Scientist: How does a nanobody grip a site where greasy side chains lie among charged ones, across both helices and strands? The target is an ABM domain-containing protein from Actinomycetes.

Target: MILIVVKFNVLPQFQDSWPSITRAFTADTRNEEGNLWFEWSRSIDRDDEYVLVEAFRDTHAGETHVASDHFRQGLESIRPTLAETPLIIHTEVASSQWSHMAELAVNHEPTH

Starting nanobody: EVQLVESGGGLVQAGGSLRLSCVASGITKLSGFTAWYRQPPGNERDWVATIISDDPFYADSVKGRFTVSRDNAKNTLYLQMNSLEPEDTATYYCWDFWKFIWGQGTLVTVSS

Co-folded model of the target and the binder:
Amino acid sequence: MILIVVKFNVLPQFQDSWPSITRAFTADTRNEEGNLWFEWSRSIDRDDEYVLVEAFRDTHAGETHVASDHFRQGLESIRPTLAETPLIIHTEVASSQWSHMAELAVNHEPTH
Amino acid sequence: EVQLVESGGGLVQAGGSLRLSCVASGITKLSGFTAWYRQPPGNERDWVATIISDDPFYADSVKGRFTVSRDNAKNTLYLQMNSLEPEDTATYYCWDFWKFIWGQGTLVTVSS
Repeated sequence: MILIVVKFNVLPQFQDSWPSITRAFTADTRNEEGNLWFEWSRSIDRDDEYVLVEAFRDTHAGETHVASDHFRQGLESIRPTLAETPLIIHTEVASSQWSHMAELAVNHEPTH
Repeated sequence: EVQLVESGGGLVQAGGSLRLSCVASGITKLSGFTAWYRQPPGNERDWVATIISDDPFYADSVKGRFTVSRDNAKNTLYLQMNSLEPEDTATYYCWDFWKFIWGQGTLVTVSS
């Protein structure tokens, strides 16, 4: 599995519309057979910063993603909204499985 | 076992041109996501240019002077460097994003 994290710093006029701006790109990427995750979050420390966490099954899945029309169109939609060049980091991870964080186990009992 | 090998570095006068090449060893193909970085003497490695599929991207400091390209038939990544300046003096590295492979670098020295 290839795990990728990207930080986007967005111009003020586009910050609140980010979900709309990226909606088609997000939907089309999630439809790729080899895309495992494609998840947006907004930083609680910086109002201008969105973080993308994405995962692809393998190198072939990653190649398919960057060769796609929706990747190119997504970059074209995003480029004019950015305050600065995005930062990216990635790594290969042996497992694609999420596990439960036992230290924060949640057990809700019925109120009655 | 798989390595990226840069070539084409050397000493050049300011205003001159060089073309760097990067090939993958063995039967391995370069991925559709490859880049050039450079490390000036005594400094950190800086991004220069990236090519994703057929779409090139450039750092502001090299835009208009450098051209990144890939010849898939020759399995070779190129960096055409024009209007070279002394500030371009560095060891230039190629990088394959999906394969997590760096080259060993080729030295470019630009004299005034």

Colleague: It has to cover the nonpolar patches while accommodating charges such as the target's E63. Numbering is sequential along each chain, not an antibody scheme. Every structure and outcome here is computed, and none is measured.

Scientist: Suppose someone swaps in S53V and F97E. The binder's S53, in CDR2, hydrogen-bonds to the target's V66 backbone. F97, in CDR3, lies against the target's I4, I88 and H90, with a backbone hydrogen bond to H90. Is that an upgrade?

Colleague: No, a large predicted downgrade, with no reliable pose. Putting a charge against two isoleucines is probably costly, though S53V may contribute.

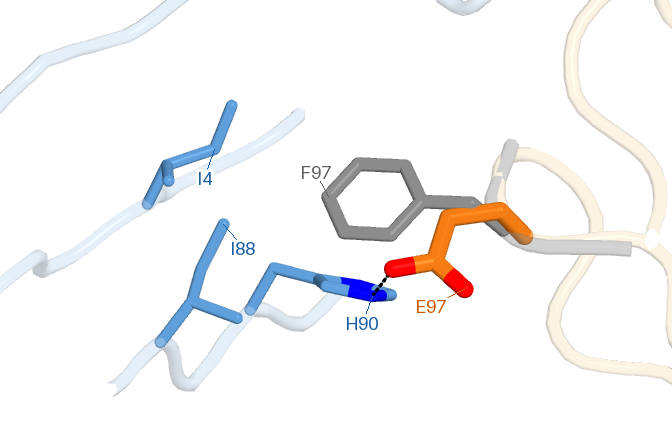
F97E beside the target's I4, I88 and H90, with old side chains gray, new ones orange and target residues blue. In every panel, a dashed line is a polar contact in that particular model; the description keeps to bonds found in a majority of the models.

Scientist: What about I52V with F97V? I52, in CDR2, touches the target's V66 and F71, and F97 covers the same strand patch. Better or worse?

Colleague: Far worse, by prediction, and the pose is uncertain. Valine may be too small to replace the ring at 97.

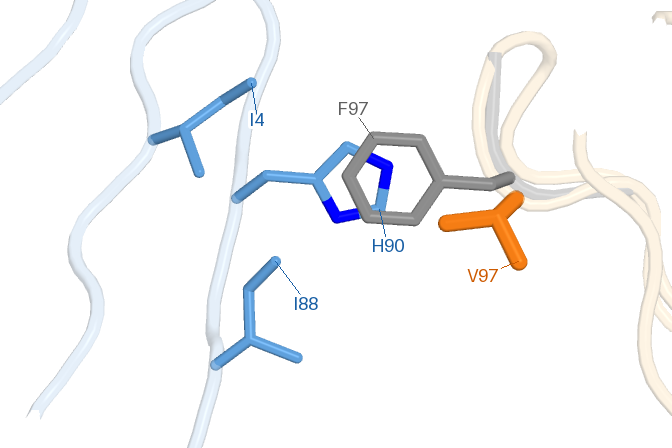
F97V overlaid on the earlier pose, near the target's I4, I88 and H90.

Scientist: Can I order F97I with F100H without losing binding? F100, also in CDR3, rests on the target's H90, T91 and E92.

Colleague: No, predicted binding drops sharply, and no convincing pose emerges. Both phenyl rings leave the strands together, so their effects can't be separated.

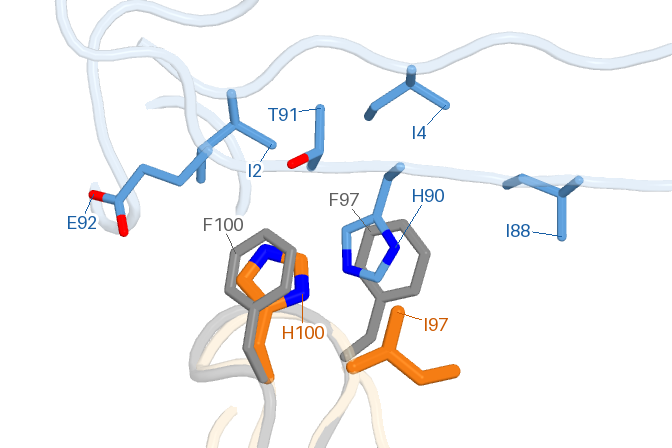
F97I and F100H overlaid on the earlier pose, near the target's I2, I4, I88, H90, T91 and E92.

Scientist: Would S53N with W98F be an upgrade? S53 has its hydrogen bond, and W98, in CDR3, spans the target's I2, I4, G62, E63 and V66.

Colleague: No, a predicted downgrade. Without a trustworthy pose, contacts can't tell us which swap is responsible.

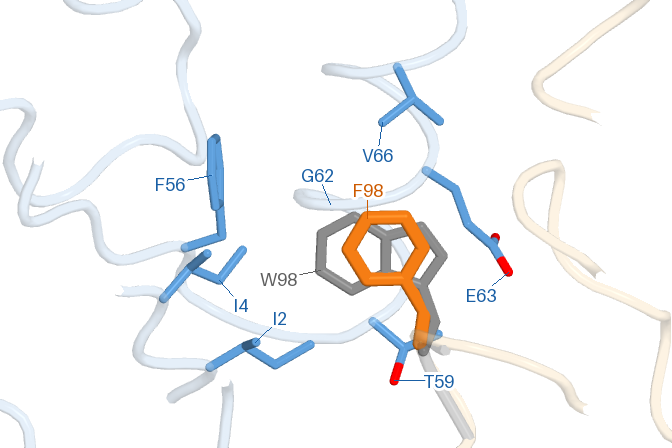
W98F among the target's I2, I4, T59, G62, E63 and V66.

Scientist: And W98F, at that same patch, paired with G32P? G32, in CDR1, hydrogen-bonds to the target's E63 through its backbone. Better or worse than the start?

Colleague: Better; predicted binding improves, making this the best design so far. P32 trades the hydrogen bond for packing against E63 and V66. F98 keeps most of tryptophan's partners, loses I4 and gains the target's T59, including a backbone hydrogen bond. Proline may steady the loop. Since W98F also appears in a weaker variant, its partner swap evidently matters.

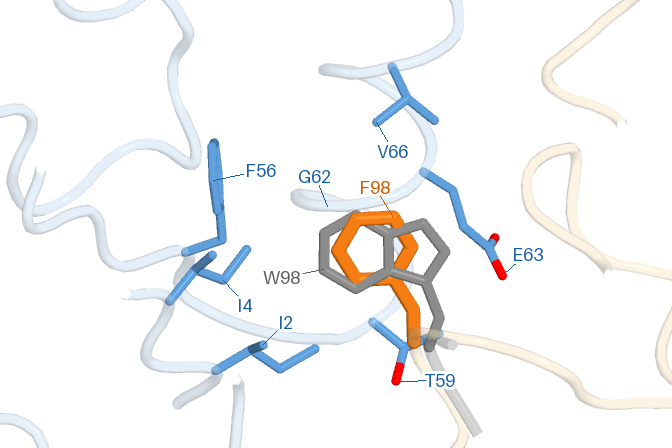
W98F beside the target's I2, I4, T59, G62, E63 and V66.

Scientist: Building on that, can I safely order D55E with K99T? D55, in CDR2, forms a salt bridge with the target's R72. K99, in CDR3, forms one with E63 and touches T59.

Colleague: No, binding is expected to fall steeply, and the pose is unresolved. Threonine can't supply lysine's charge, and the longer glutamate may suit R72 less well.

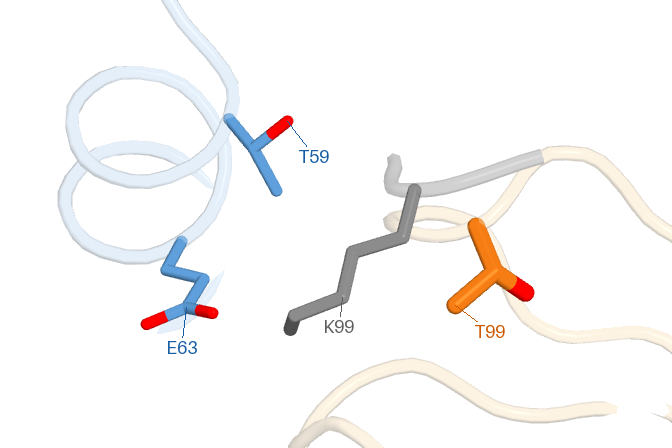
K99T near the target's T59 and E63.

Scientist: Suppose we try P32K with F100I. P32 meets the target's E63 and V66, while F100 now reaches I2 as well as H90, T91 and E92. An upgrade?

Colleague: No, a large predicted downgrade. K32 touches E63 and makes a backbone hydrogen bond to it, but gives up V66. I100 keeps only H90 and T91. Lost nonpolar coverage may be the cost.

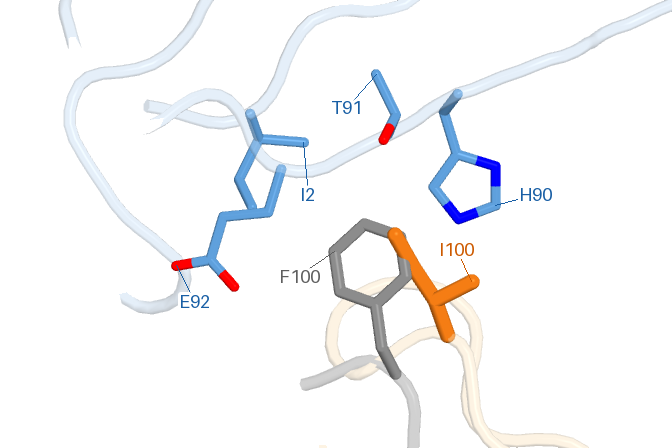
F100I beside the target's I2, H90, T91 and E92.

Scientist: I'm considering F33L with S53P. F33, in CDR1, touches the target's V66, and S53 now only grazes V66 and A67. Better or worse?

Colleague: Better, by prediction, so this becomes the best design so far. L33 keeps V66, and P53 settles against A67, though F100 loses the target's I2. A nonpolar ring plausibly suits alanine and stiffens CDR2, but neither swap is tested alone.

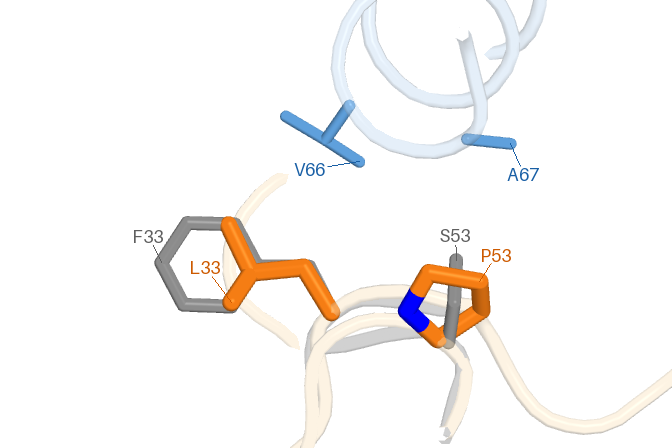
S53P and F33L against the target's V66 and A67.

Scientist: From there, can I order L33S with F57K and keep binding? L33 touches the target's V66, and F57, in CDR2, brushes R79.

Colleague: No, predicted binding falls a long way, with no dependable pose. Serine offers V66 little nonpolar surface, and lysine may be repelled by R79.

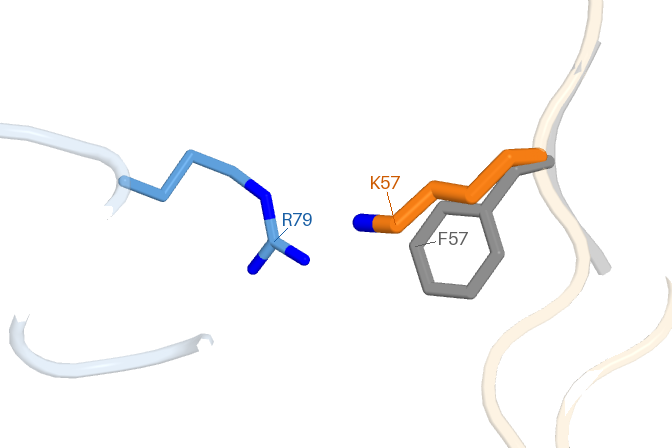
F57K overlaid on the earlier pose, near the target's R79.

Scientist: Would F97V with F100W be an upgrade? F97 holds the target's I88 and H90, and F100 covers H90, T91 and E92.

Colleague: No, a steep predicted downgrade, and the placement is uncertain. A bigger ring at 100 apparently can't compensate for a smaller residue at 97, and may itself fit poorly.

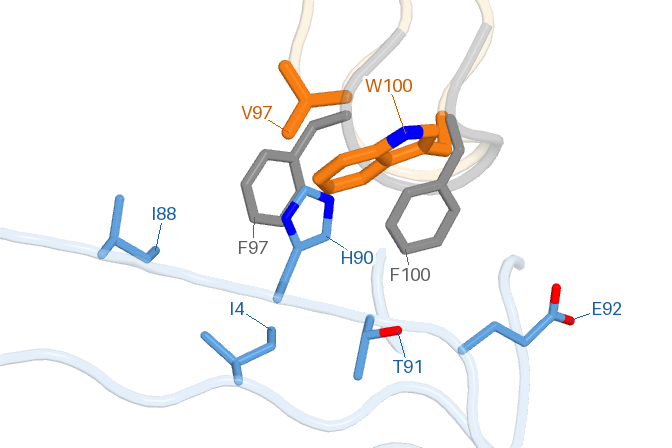
F100W and F97V overlaid on the earlier pose, near the target's I4, I88, H90, T91 and E92.

Scientist: How does D55A with F98N compare? D55 now just skims the target's R72, while F98 contacts I2, T59, G62, E63 and V66.

Colleague: Far worse in the prediction, with no credible pose. Small, polar asparagine seems ill suited to a patch that takes an aromatic ring, though losing D55's charge could also matter.

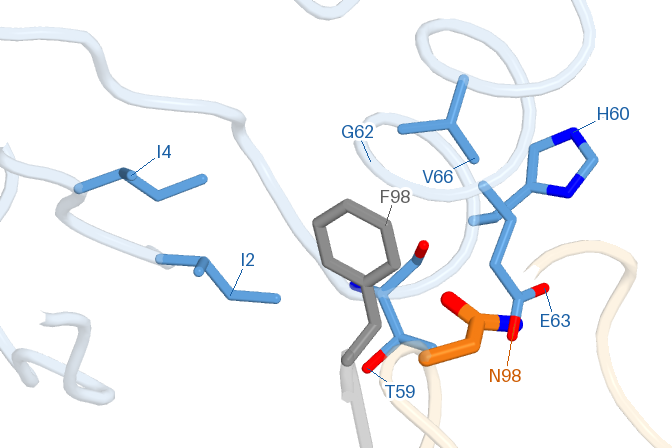
F98N overlaid on the earlier pose, near the target's I2, I4, T59, G62, E63 and V66.

Scientist: Is F57T with F97Y safe to order? F57 grazes the target's R79, and F97 sits against I88 and H90.

Colleague: No, expect much weaker binding. Y97 keeps its H90 contacts and adds a hydrogen bond there, but loses I88. T57 makes no lasting contact, and the binder's P53 leaves A67. The new bond may not repay the lost packing.

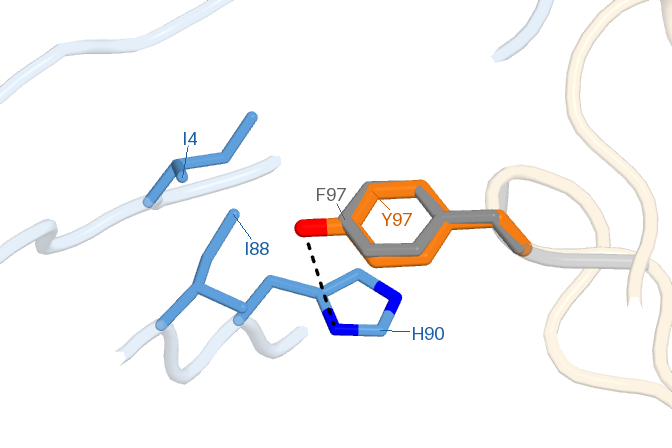
F97Y beside the target's I4, I88 and H90.

Scientist: Suppose we swap in S31N and F57M. S31, in CDR1, hardly reaches the target's E63, and F57 hardly reaches R79. An upgrade?

Colleague: No, a large predicted downgrade. N31 rests against E63, and M57 still grazes R79. The binder's P32 loses E63, F98 loses packing against T59, and P53 shifts from A67 to R72. These peripheral swaps may disturb their neighbours' fit.

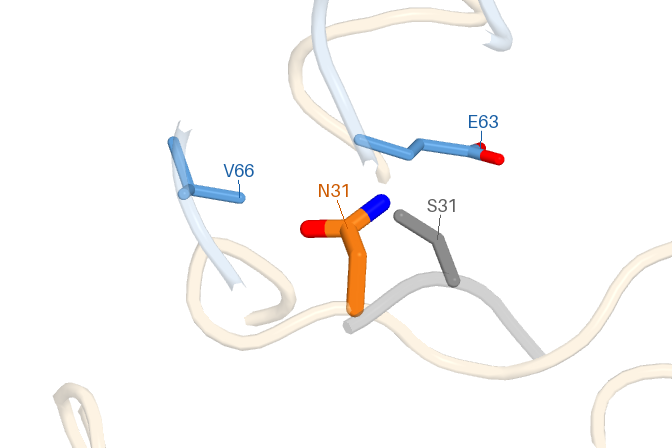
S31N near the target's E63 and V66.

Scientist: Is L33Y with F100I better or worse? L33 meets the target's V66, and F100 lies across H90, T91 and E92.

Colleague: Much worse, by prediction. Both new residues keep those partners, while the binder's P32 loses a contact with A67 and S31 gains one with E63. The contacts don't explain so large a drop.

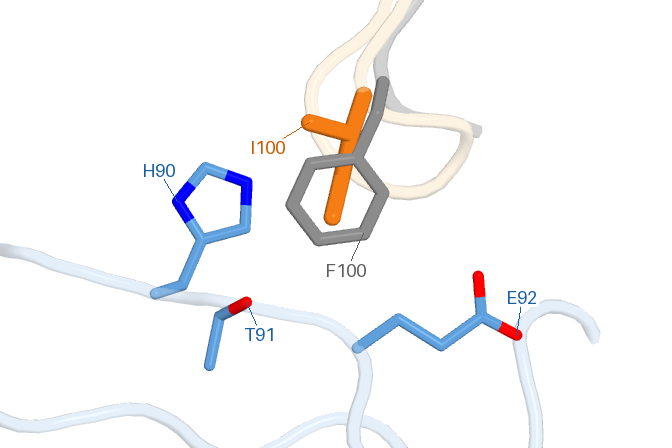
F100I against the target's H90, T91 and E92.

Scientist: Can I order P32E with F100L without worry? P32 touches the target's E63, V66 and A67, and F100 has its three strand partners.

Colleague: No, modelled binding drops heavily, and the pose is in doubt. Glutamate would bring negative charge beside E63, and leucine lacks the flat face that may suit H90.

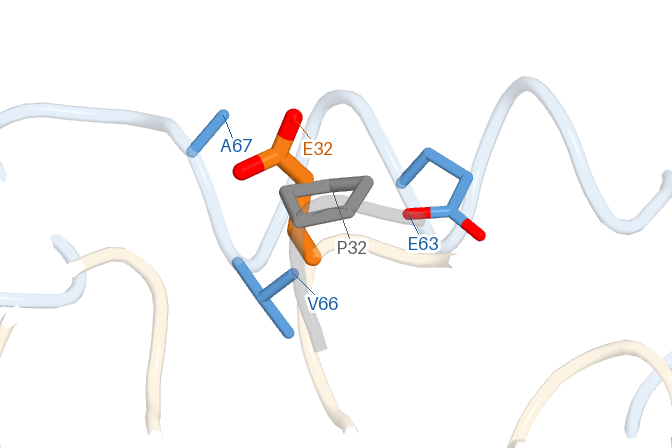
P32E near the target's E63, V66 and A67.

Scientist: Would F57L with F100Y be an upgrade? Again, F57 skims the target's R79, and F100 covers H90 through E92.

Colleague: No, a major predicted downgrade, without a settled pose. Tyrosine keeps the ring, so either its hydroxyl is unwelcome or F57 matters more than its faint contact suggests, or both.

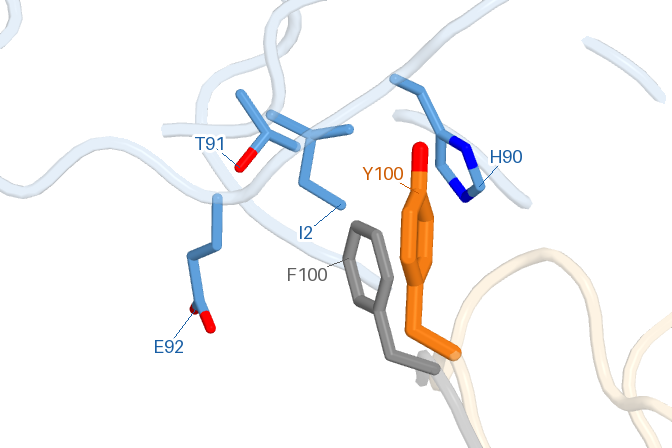
F100Y overlaid on the earlier pose, near the target's I2, H90, T91 and E92.

Scientist: I'm weighing S31G with I52V. S31 brushes the target's E63, and I52 now touches F71. Better or worse?

Colleague: Better; predicted binding improves, and this is now the best design so far. G31 still brushes E63, and V52 rests against V66. The binder's F98 regains I4 and F100 regains I2, while F98 and K99 lose packing against T59. Smaller side chains may let the loops seat more snugly. That also points to F97V as the likelier problem in the earlier I52V variant, although the background differs.

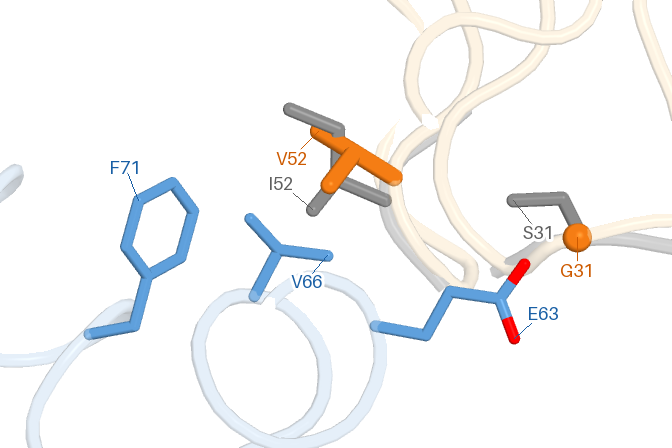
I52V and S31G near the target's E63, V66 and F71.

Scientist: Can I add W95L and D96Y without losing binding? In CDR3, W95 grazes the target's H90, and D96 sits near E63, which has the same charge.

Colleague: No, predicted binding drops. Y96 touches E63 and hydrogen-bonds to it, but the binder's K99 loses its salt bridge there, and L95 makes no stable contact. Relieving the repulsion may not repay the lost bridge, or W95 may help shape the loop.

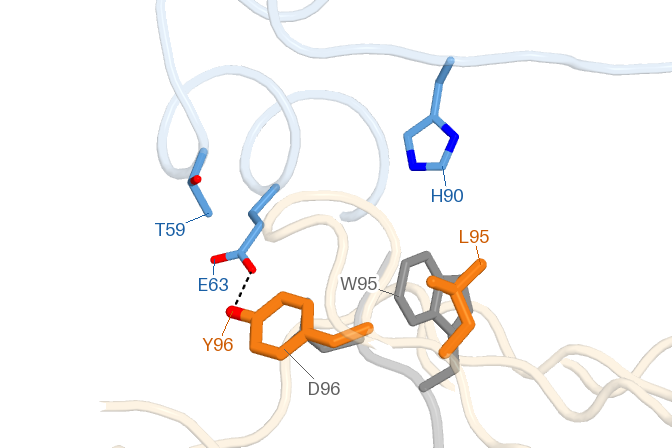
D96Y and W95L near the target's T59, E63 and H90.

Scientist: Which design is best overall?

Colleague: The one carrying S31G, G32P, F33L, I52V, S53P and W98F. It is predicted to bind far better than the start, with a confidently modelled interface.

Final nanobody: EVQLVESGGGLVQAGGSLRLSCVASGITKLGPLTAWYRQPPGNERDWVATIVPDDPFYADSVKGRFTVSRDNAKNTLYLQMNSLEPEDTATYYCWDFFKFIWGQGTLVTVSS

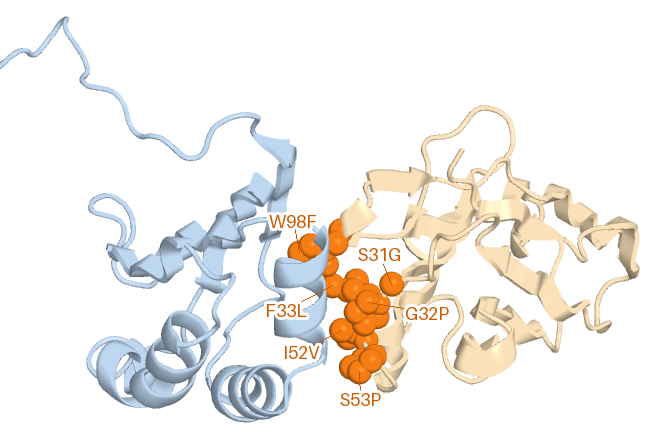
The final complex, with the target pale blue, the binder pale orange and changed side chains as orange spheres.

Scientist: So what does this target want from a binder?

Colleague: The predictions favor three phenylalanines in CDR3. F97 covers the target's I88 and H90, F98 spans I2, I4 and the helix around E63, and F100 lies over I2 and H90 through E92. They also favor compact nonpolar residues against the helix, with P32, L33 and V52 meeting V66 and P53 meeting A67, plus a tiny residue at binder position 31. Salt bridges from K99 to the target's E63 and from D55 to R72 complete the interface.

They argue against charge at binder positions 32 or 97, small polar residues at 33 or 98, and trading packing or a salt bridge for a hydrogen bond. Every variant replacing F57, F97 or F100 is predicted to bind much more weakly, even with another aromatic at 97 or 100. Since all swaps come in pairs, these preferences for single positions remain inferences.